Peptide deformylase, here from Succinivibrionaceae, is the metalloenzyme that removes the formyl group from the first methionine of newly made bacterial proteins. The site addressed on it was a partly hydrophobic pocket, flanked by loops and helices bearing both acidic and basic side chains.

Target sequence: MAILELLYYPDEKLHQASSPVTEFNDELKKLVTDMFETMYADEGIGLAAPQINVFKRIVVIDVVNERKPEDQLVLINPEFISKEGTTGIDEGCLSVPGLRGKVERAEKVTVKAQNLNGEFFEINADGLLAICLQHEIDHLNGKLFIDYLSPLKRNMYRSKAKLLAKERERQKKQQD

The starting design was a 75-residue minibinder: MDKSLEYIVVFFVRLLAPEISPEEVERAIRRLTPAERRLWRRAEALRFAGFTRRAVRVARRLARRVARRLRRERQ

Structure prediction before any mutation:
Amino acid sequence: MAILELLYYPDEKLHQASSPVTEFNDELKKLVTDMFETMYADEGIGLAAPQINVFKRIVVIDVVNERKPEDQLVLINPEFISKEGTTGIDEGCLSVPGLRGKVERAEKVTVKAQNLNGEFFEINADGLLAICLQHEIDHLNGKLFIDYLSPLKRNMYRSKAKLLAKERERQKKQQD
Amino acid sequence: MDKSLEYIVVFFVRLLAPEISPEEVERAIRRLTPAERRLWRRAEALRFAGFTRRAVRVARRLARRVARRLRRERQ
Repeated sequence: MAILELLYYPDEKLHQASSPVTEFNDELKKLVTDMFETMYADEGIGLAAPQINVFKRIVVIDVVNERKPEDQLVLINPEFISKEGTTGIDEGCLSVPGLRGKVERAEKVTVKAQNLNGEFFEINADGLLAICLQHEIDHLNGKLFIDYLSPLKRNMYRSKAKLLAKERERQKKQQD
Repeated sequence: MDKSLEYIVVFFVRLLAPEISPEEVERAIRRLTPAERRLWRRAEALRFAGFTRRAVRVARRLARRVARRLRRERQ
């Protein structure tokens, strides 16, 4: 099990679209395990593979966040079948630390995806899970929640992002 | 997607004191004692500055205090 390094906004790689998974092997299982551990390490409820520099259509979610297998959701090659209604909460992203913002989302969604064995399934979601699904699947299309916010908010965050990047580098050197 | 600070604190209070309803916990968070408020502000500042793991440690400390207070109030 490993804690993977995150990509952080404004890294251009976060705006790249991800490619489908075509091989359902032990390497995929290992990656998904590492993605859950990475997500939990930063108190996340969802993580998408592009956030750890892997541009494949893989999402992991645990909105209950008790680390129980029955609450862990793995979506490979997810796509929306339907979206209904409108809702929104202040969202945050592990790749955009220190920023929160309200984003308009569908209230209910149906998502078709594959599990780790390549078997198709559908999930009907509302509430926090529906919002999380939309947030994470956006990552696979190179879209971040900050992209929905005003240009003013994005510009203000760029200064904070630089300071945070410098602090991350300082902490890495101190721990070496 | 991350958790909000309120989510984090409610989550840990519920973990420590599962007999207390989410509604009662949310009310308790709206009426923090002075000591609890200092911890909330510290966690909030750390979160705003991007120090997520440090913020969570402070949020856990806050949750323990809230859980103890709520259990005392039920007796």

All structures and outcomes described here were predicted by a model, and none was measured in an experiment.

At the outset, binder M1 lay against target I45, I89, E91, I131, C132 and H135, its backbone hydrogen bonded to I45, G46 and E136. Binder D2, K3 and R53 formed salt bridges with target R100, E43 and D42, respectively. Each candidate was made from, and compared with, the best design so far, called the working design.

## Candidate 1: K3Q

K3Q left the ranking about the same and was not kept. In the N-terminal loop, glutamine gave up the salt bridge to target E43 and the contacts with N65, but hydrogen bonded to the E43 backbone. Nearby adjustments, including new packing of binder I8 against target E43, may have compensated.

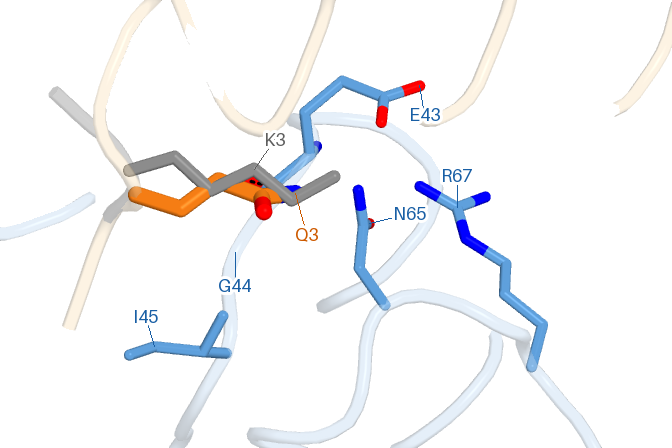
K3Q near target E43, I45 and N65, with the old side chain gray, the new one orange and target residues blue. Here and below, any dashes link polar atoms that lie close in one sampled model; a bond that most other predictions lack is treated as absent in the text.

## Candidate 2: R47F and F51L

R47F with F51L ranked lower. Binder R47, in helix 3, had been close to the like-charged target R100, while loop residue F51 had touched target E167. Removing a repulsion might have been expected to help, but the complex could not be modelled reliably, leaving the result unexplained.

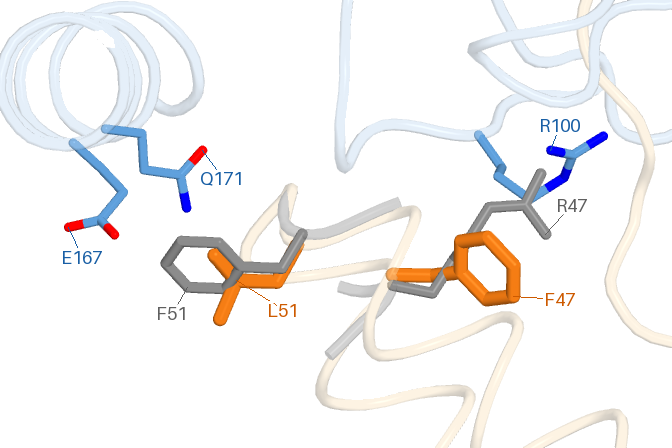
R47F and F51L with target R100, E167 and Q171.

## Candidate 3: Y7H and A49Y

Y7H and A49Y together were computed to be unfavorable. In helix 1, Y7 had hydrogen bonded to the backbone of target V63; in helix 3, A49 had only grazed target L164. No dependable pose emerged, so histidine's shorter reach and tyrosine's added bulk both remained possible causes.

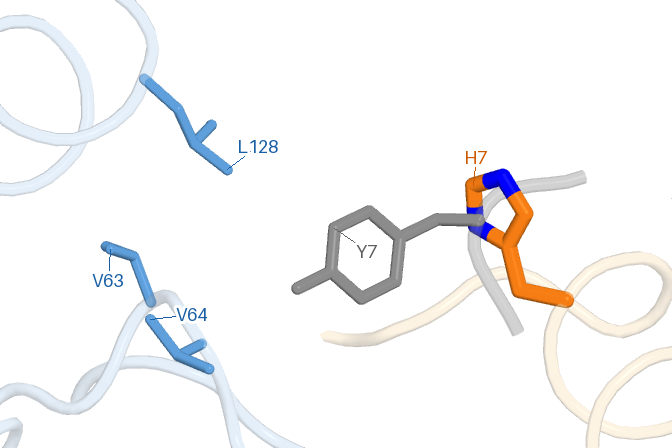
Y7H beside target V63, V64 and L128.

## Candidate 4: D2R and K3Q

D2R combined with K3Q was disfavored by the calculation, and the binder's placement became uncertain. Since K3Q alone had been tolerated, suspicion fell on D2R, which replaced the acidic partner of target R100 with another positive charge.

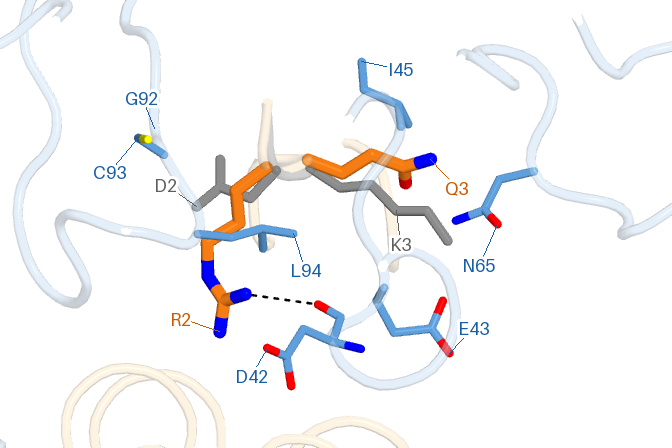
D2R and K3Q among target E43, I45, N65 and G92.

## Candidate 5: F51M

F51M was predicted to be harmless, though it brought no gain and was not adopted. Methionine lost the ring's contact with target E167 and found no lasting replacement, suggesting that this contact contributed little.

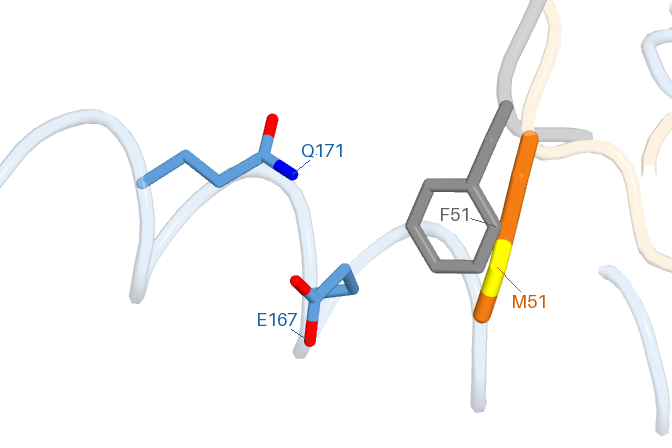
F51M near target E167 and Q171.

## Candidate 6: Y7K

With Y7K, predicted affinity was far lower. Tyrosine had reached the backbone of target V63, whereas the lysine variant had no trustworthy pose. A flexible, charged chain was probably a poor substitute for a rigid ring that presented a hydroxyl in fairly nonpolar surroundings.

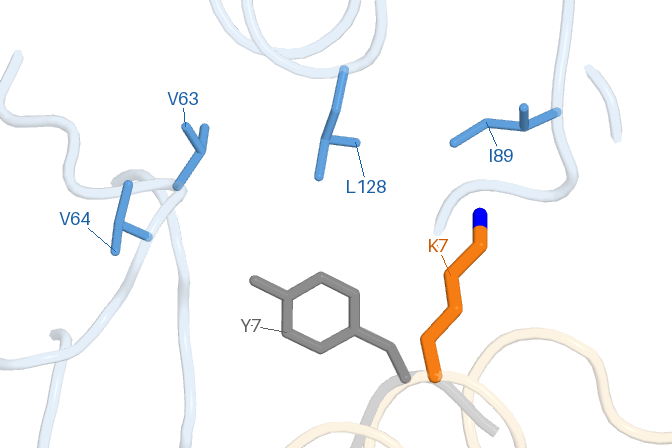
Y7K, laid onto the earlier design's pose, with target V63, V64, I89 and L128.

## Candidate 7: K3M and F11R

K3M with F11R ranked higher and became the working design. Methionine preserved lysine's packing against target E43, I45 and N65 without its polar bonds. In helix 1, where F11 had simply rested against target N65, arginine added hydrogen bonds to that residue and a salt bridge to E43. Binder R60 also paired with target E43, although it approached the like-charged R67. The polar role of position 3 seemed to have passed to the helices, but neither mutation was tested alone.

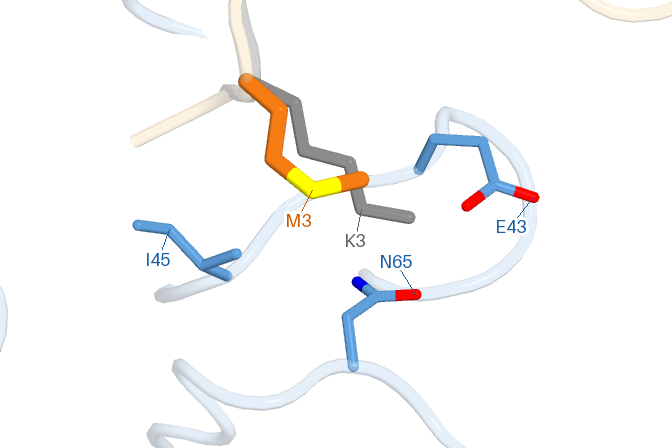
K3M against target E43, I45 and N65.

## Candidate 8: L15R and F48E

L15R and F48E were jointly predicted to be helpful, and both were carried forward. L15, in helix 1, had lacked a stable partner; arginine hydrogen bonded to the backbone of target N65, despite the positive R67 nearby. In helix 3, position 48 kept its backbone hydrogen bond to target K160. Glutamate may have suited that basic neighbor, although no salt bridge appeared.

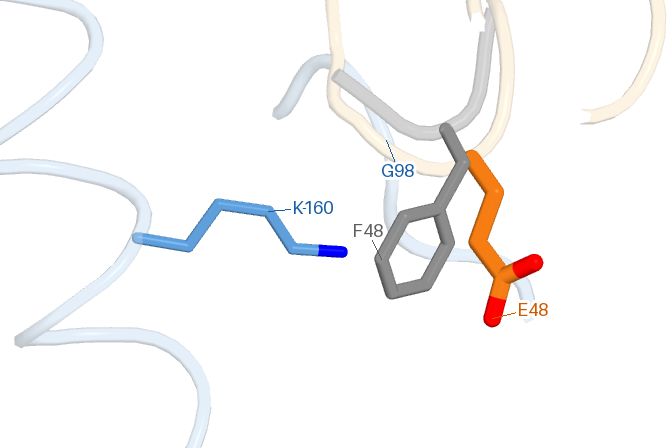
F48E with target G98 and K160.

## Candidate 9: M1N and R53Y

M1N with R53Y ranked far lower and could not be placed with confidence. Short, polar asparagine probably filled the pocket poorly, while tyrosine in helix 4 could not reproduce the salt bridge to target D42. Either loss could have contributed.

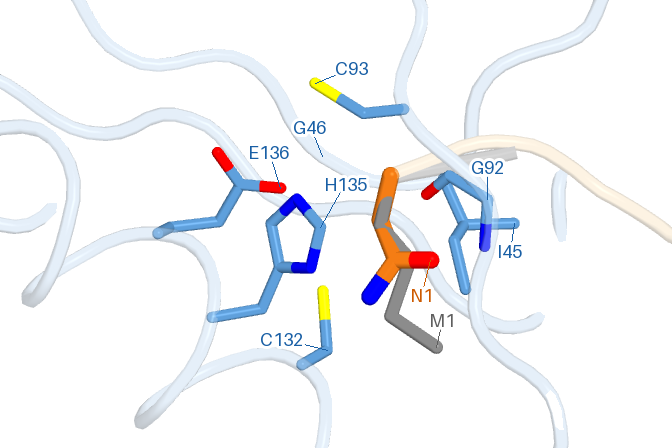
M1N amid target I45, G46, C132, H135 and E136.

## Candidate 10: M1Q and F12Y

For M1Q with F12Y, predicted affinity was lower. Glutamine retained methionine's backbone hydrogen bonds but lost its packing against target I89, E91 and I131. In helix 1, tyrosine kept phenylalanine's contact with target E43 and added a hydrogen bond. Poorer filling of the pocket was a plausible cause, though a cost from F12Y could not be excluded.

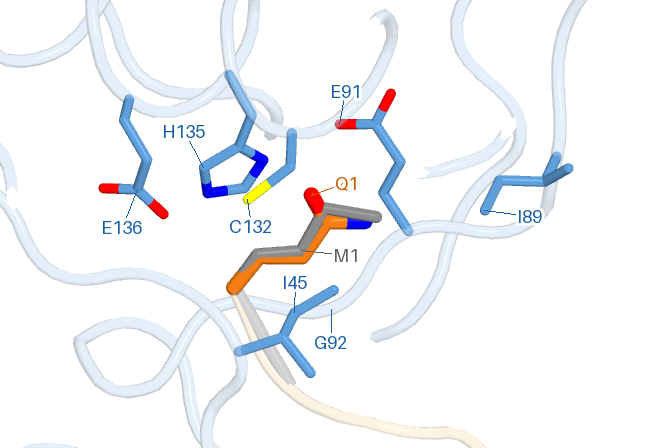
M1Q surrounded by target I45, I89, E91, C132 and H135.

## Candidate 11: D2N and S4Y

D2N with S4Y was computed to be unfavorable. Asparagine still held the backbone of target G92, but the salt bridge to R100 became a hydrogen bond. Further along the binder's loop, tyrosine lay against target D90 and R100 and bonded to the D90 backbone, where serine had merely brushed R100. The added contacts apparently did not repay the lost charge pairing.

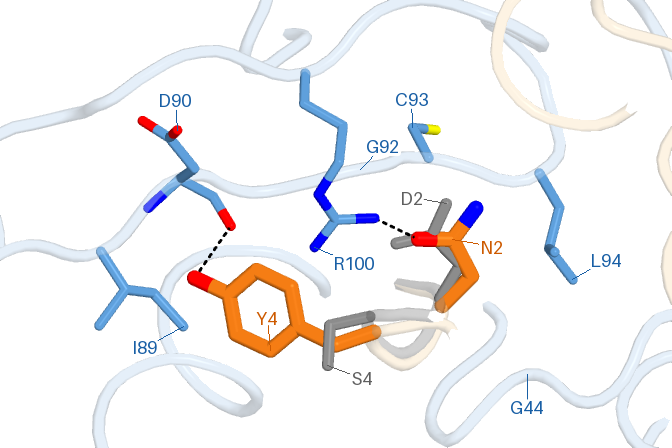
D2N and S4Y near target D90, G92 and R100.

## Candidate 12: D2R and R15K

D2R with R15K was strongly disfavored by the calculation. Binder R2 kept the backbone pairing with target G92 and reached C93 and L94, but the bridge to R100 was gone. Binder K15 lost arginine's hydrogen bond to target N65. Charge reversal at position 2 was again a likely liability.

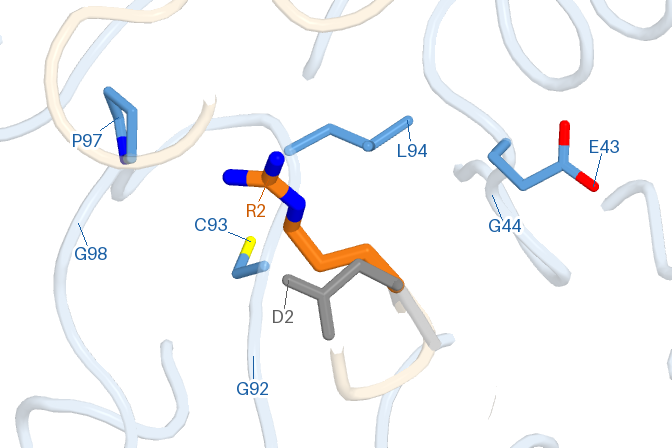
D2R alongside target G92, C93 and L94.

## Candidate 13: R15T

R15T ranked about level with the working design, which kept R15. Threonine made no persistent contact, shedding both the hydrogen bond to target N65 and the proximity to R67. These effects may have cancelled, or both may have been small.

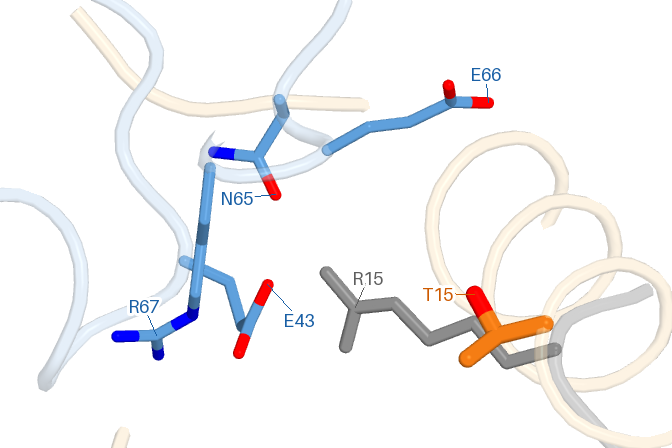
R15T with target E43, N65, E66 and R67.

## Candidate 14: R53Y and R60N

R53Y and R60N together were predicted to be harmful. The helix 4 arginines had bridged to target D42 and E43, and neither neutral replacement engaged the target steadily. This acidic patch seemed to favor positive partners, although the share of each bridge was unresolved.

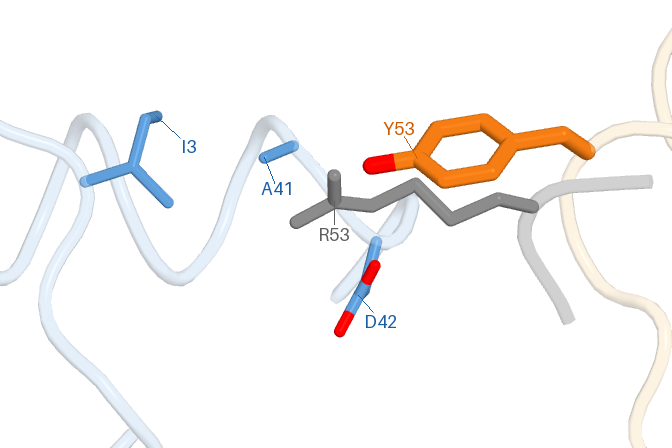
R53Y near target I3, A41 and D42.

## Candidate 15: D2R and A45E

D2R paired with A45E ranked lower. Position 45, in helix 3, had no stable target contact before or after. Binder R2 gained packing against target L94 but again forfeited the R100 salt bridge, the likelier source of the decline.

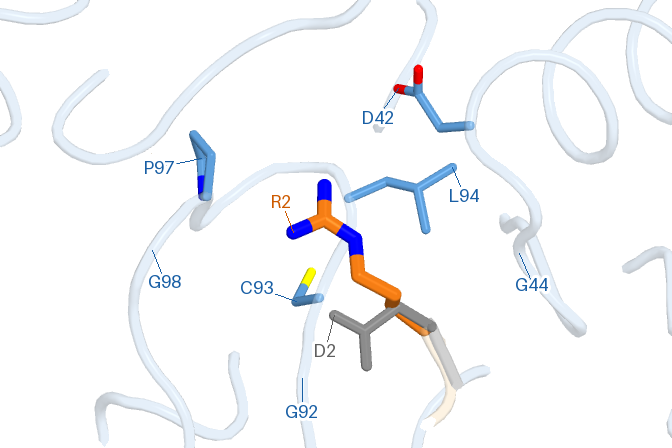
D2R beside target G92, L94 and P97.

## Candidate 16: F12I

F12I ranked far higher and was adopted. Isoleucine touched target E43 just as phenylalanine had, so the local contact did not explain the gain. Elsewhere, binder M3 and Y7 gained packing against target L128, and binder D2 against target L94. Meanwhile, binder M3 left target E43 and N65, and binder M1 left target I89. The smaller side chain may have let helix 1 and the N-terminal loop settle onto more hydrophobic surface.

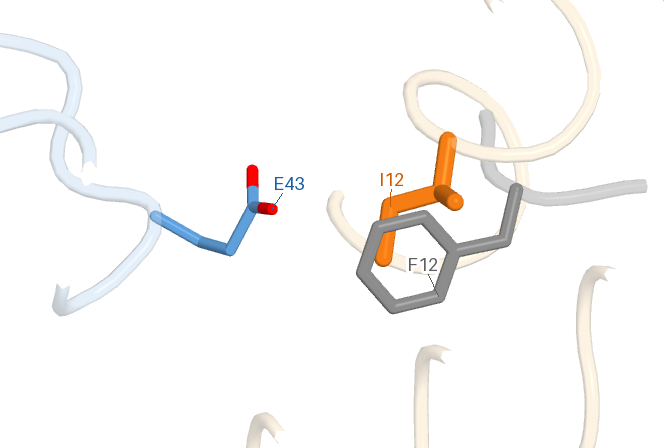
F12I next to target E43.

## The final design and the target's preferences

The best design carried K3M, F11R, F12I, L15R and F48E. It ranked far higher than the start, and its interface was predicted with confidence.

Final sequence: MDMSLEYIVVRIVRRLAPEISPEEVERAIRRLTPAERRLWRRAEALREAGFTRRAVRVARRLARRVARRLRRERQ

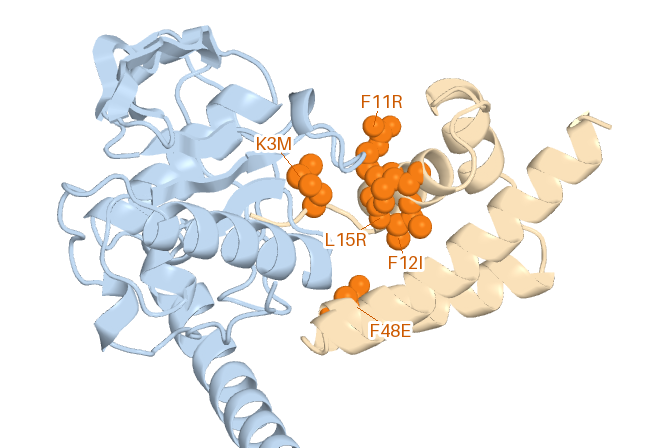
The final complex, with the target pale blue, the binder pale orange and side chains that differ from the start as orange spheres.

The predictions favored a binder anchored by its N-terminus, with M1 filling the pocket and an acidic D2 pairing with target R100. Beside this anchor, they favored nonpolar packing by M3 and Y7 against target I45 and L128, with the tyrosine also bonding to the V63 backbone. At position 12, isoleucine was strongly preferred to phenylalanine.

Around the acidic rim, the favored design placed arginines: binder R11 finally paired with target E66, R53 with D42, and R60 with E43. Binder positions 15 and 51 were more forgiving, accepting threonine and methionine, respectively.

The calculations argued most directly against lysine at position 7. On the evidence of paired mutations, they also discouraged polar amides at position 1, a neutral or positive residue at position 2, and removal of the arginines at 53 and 60.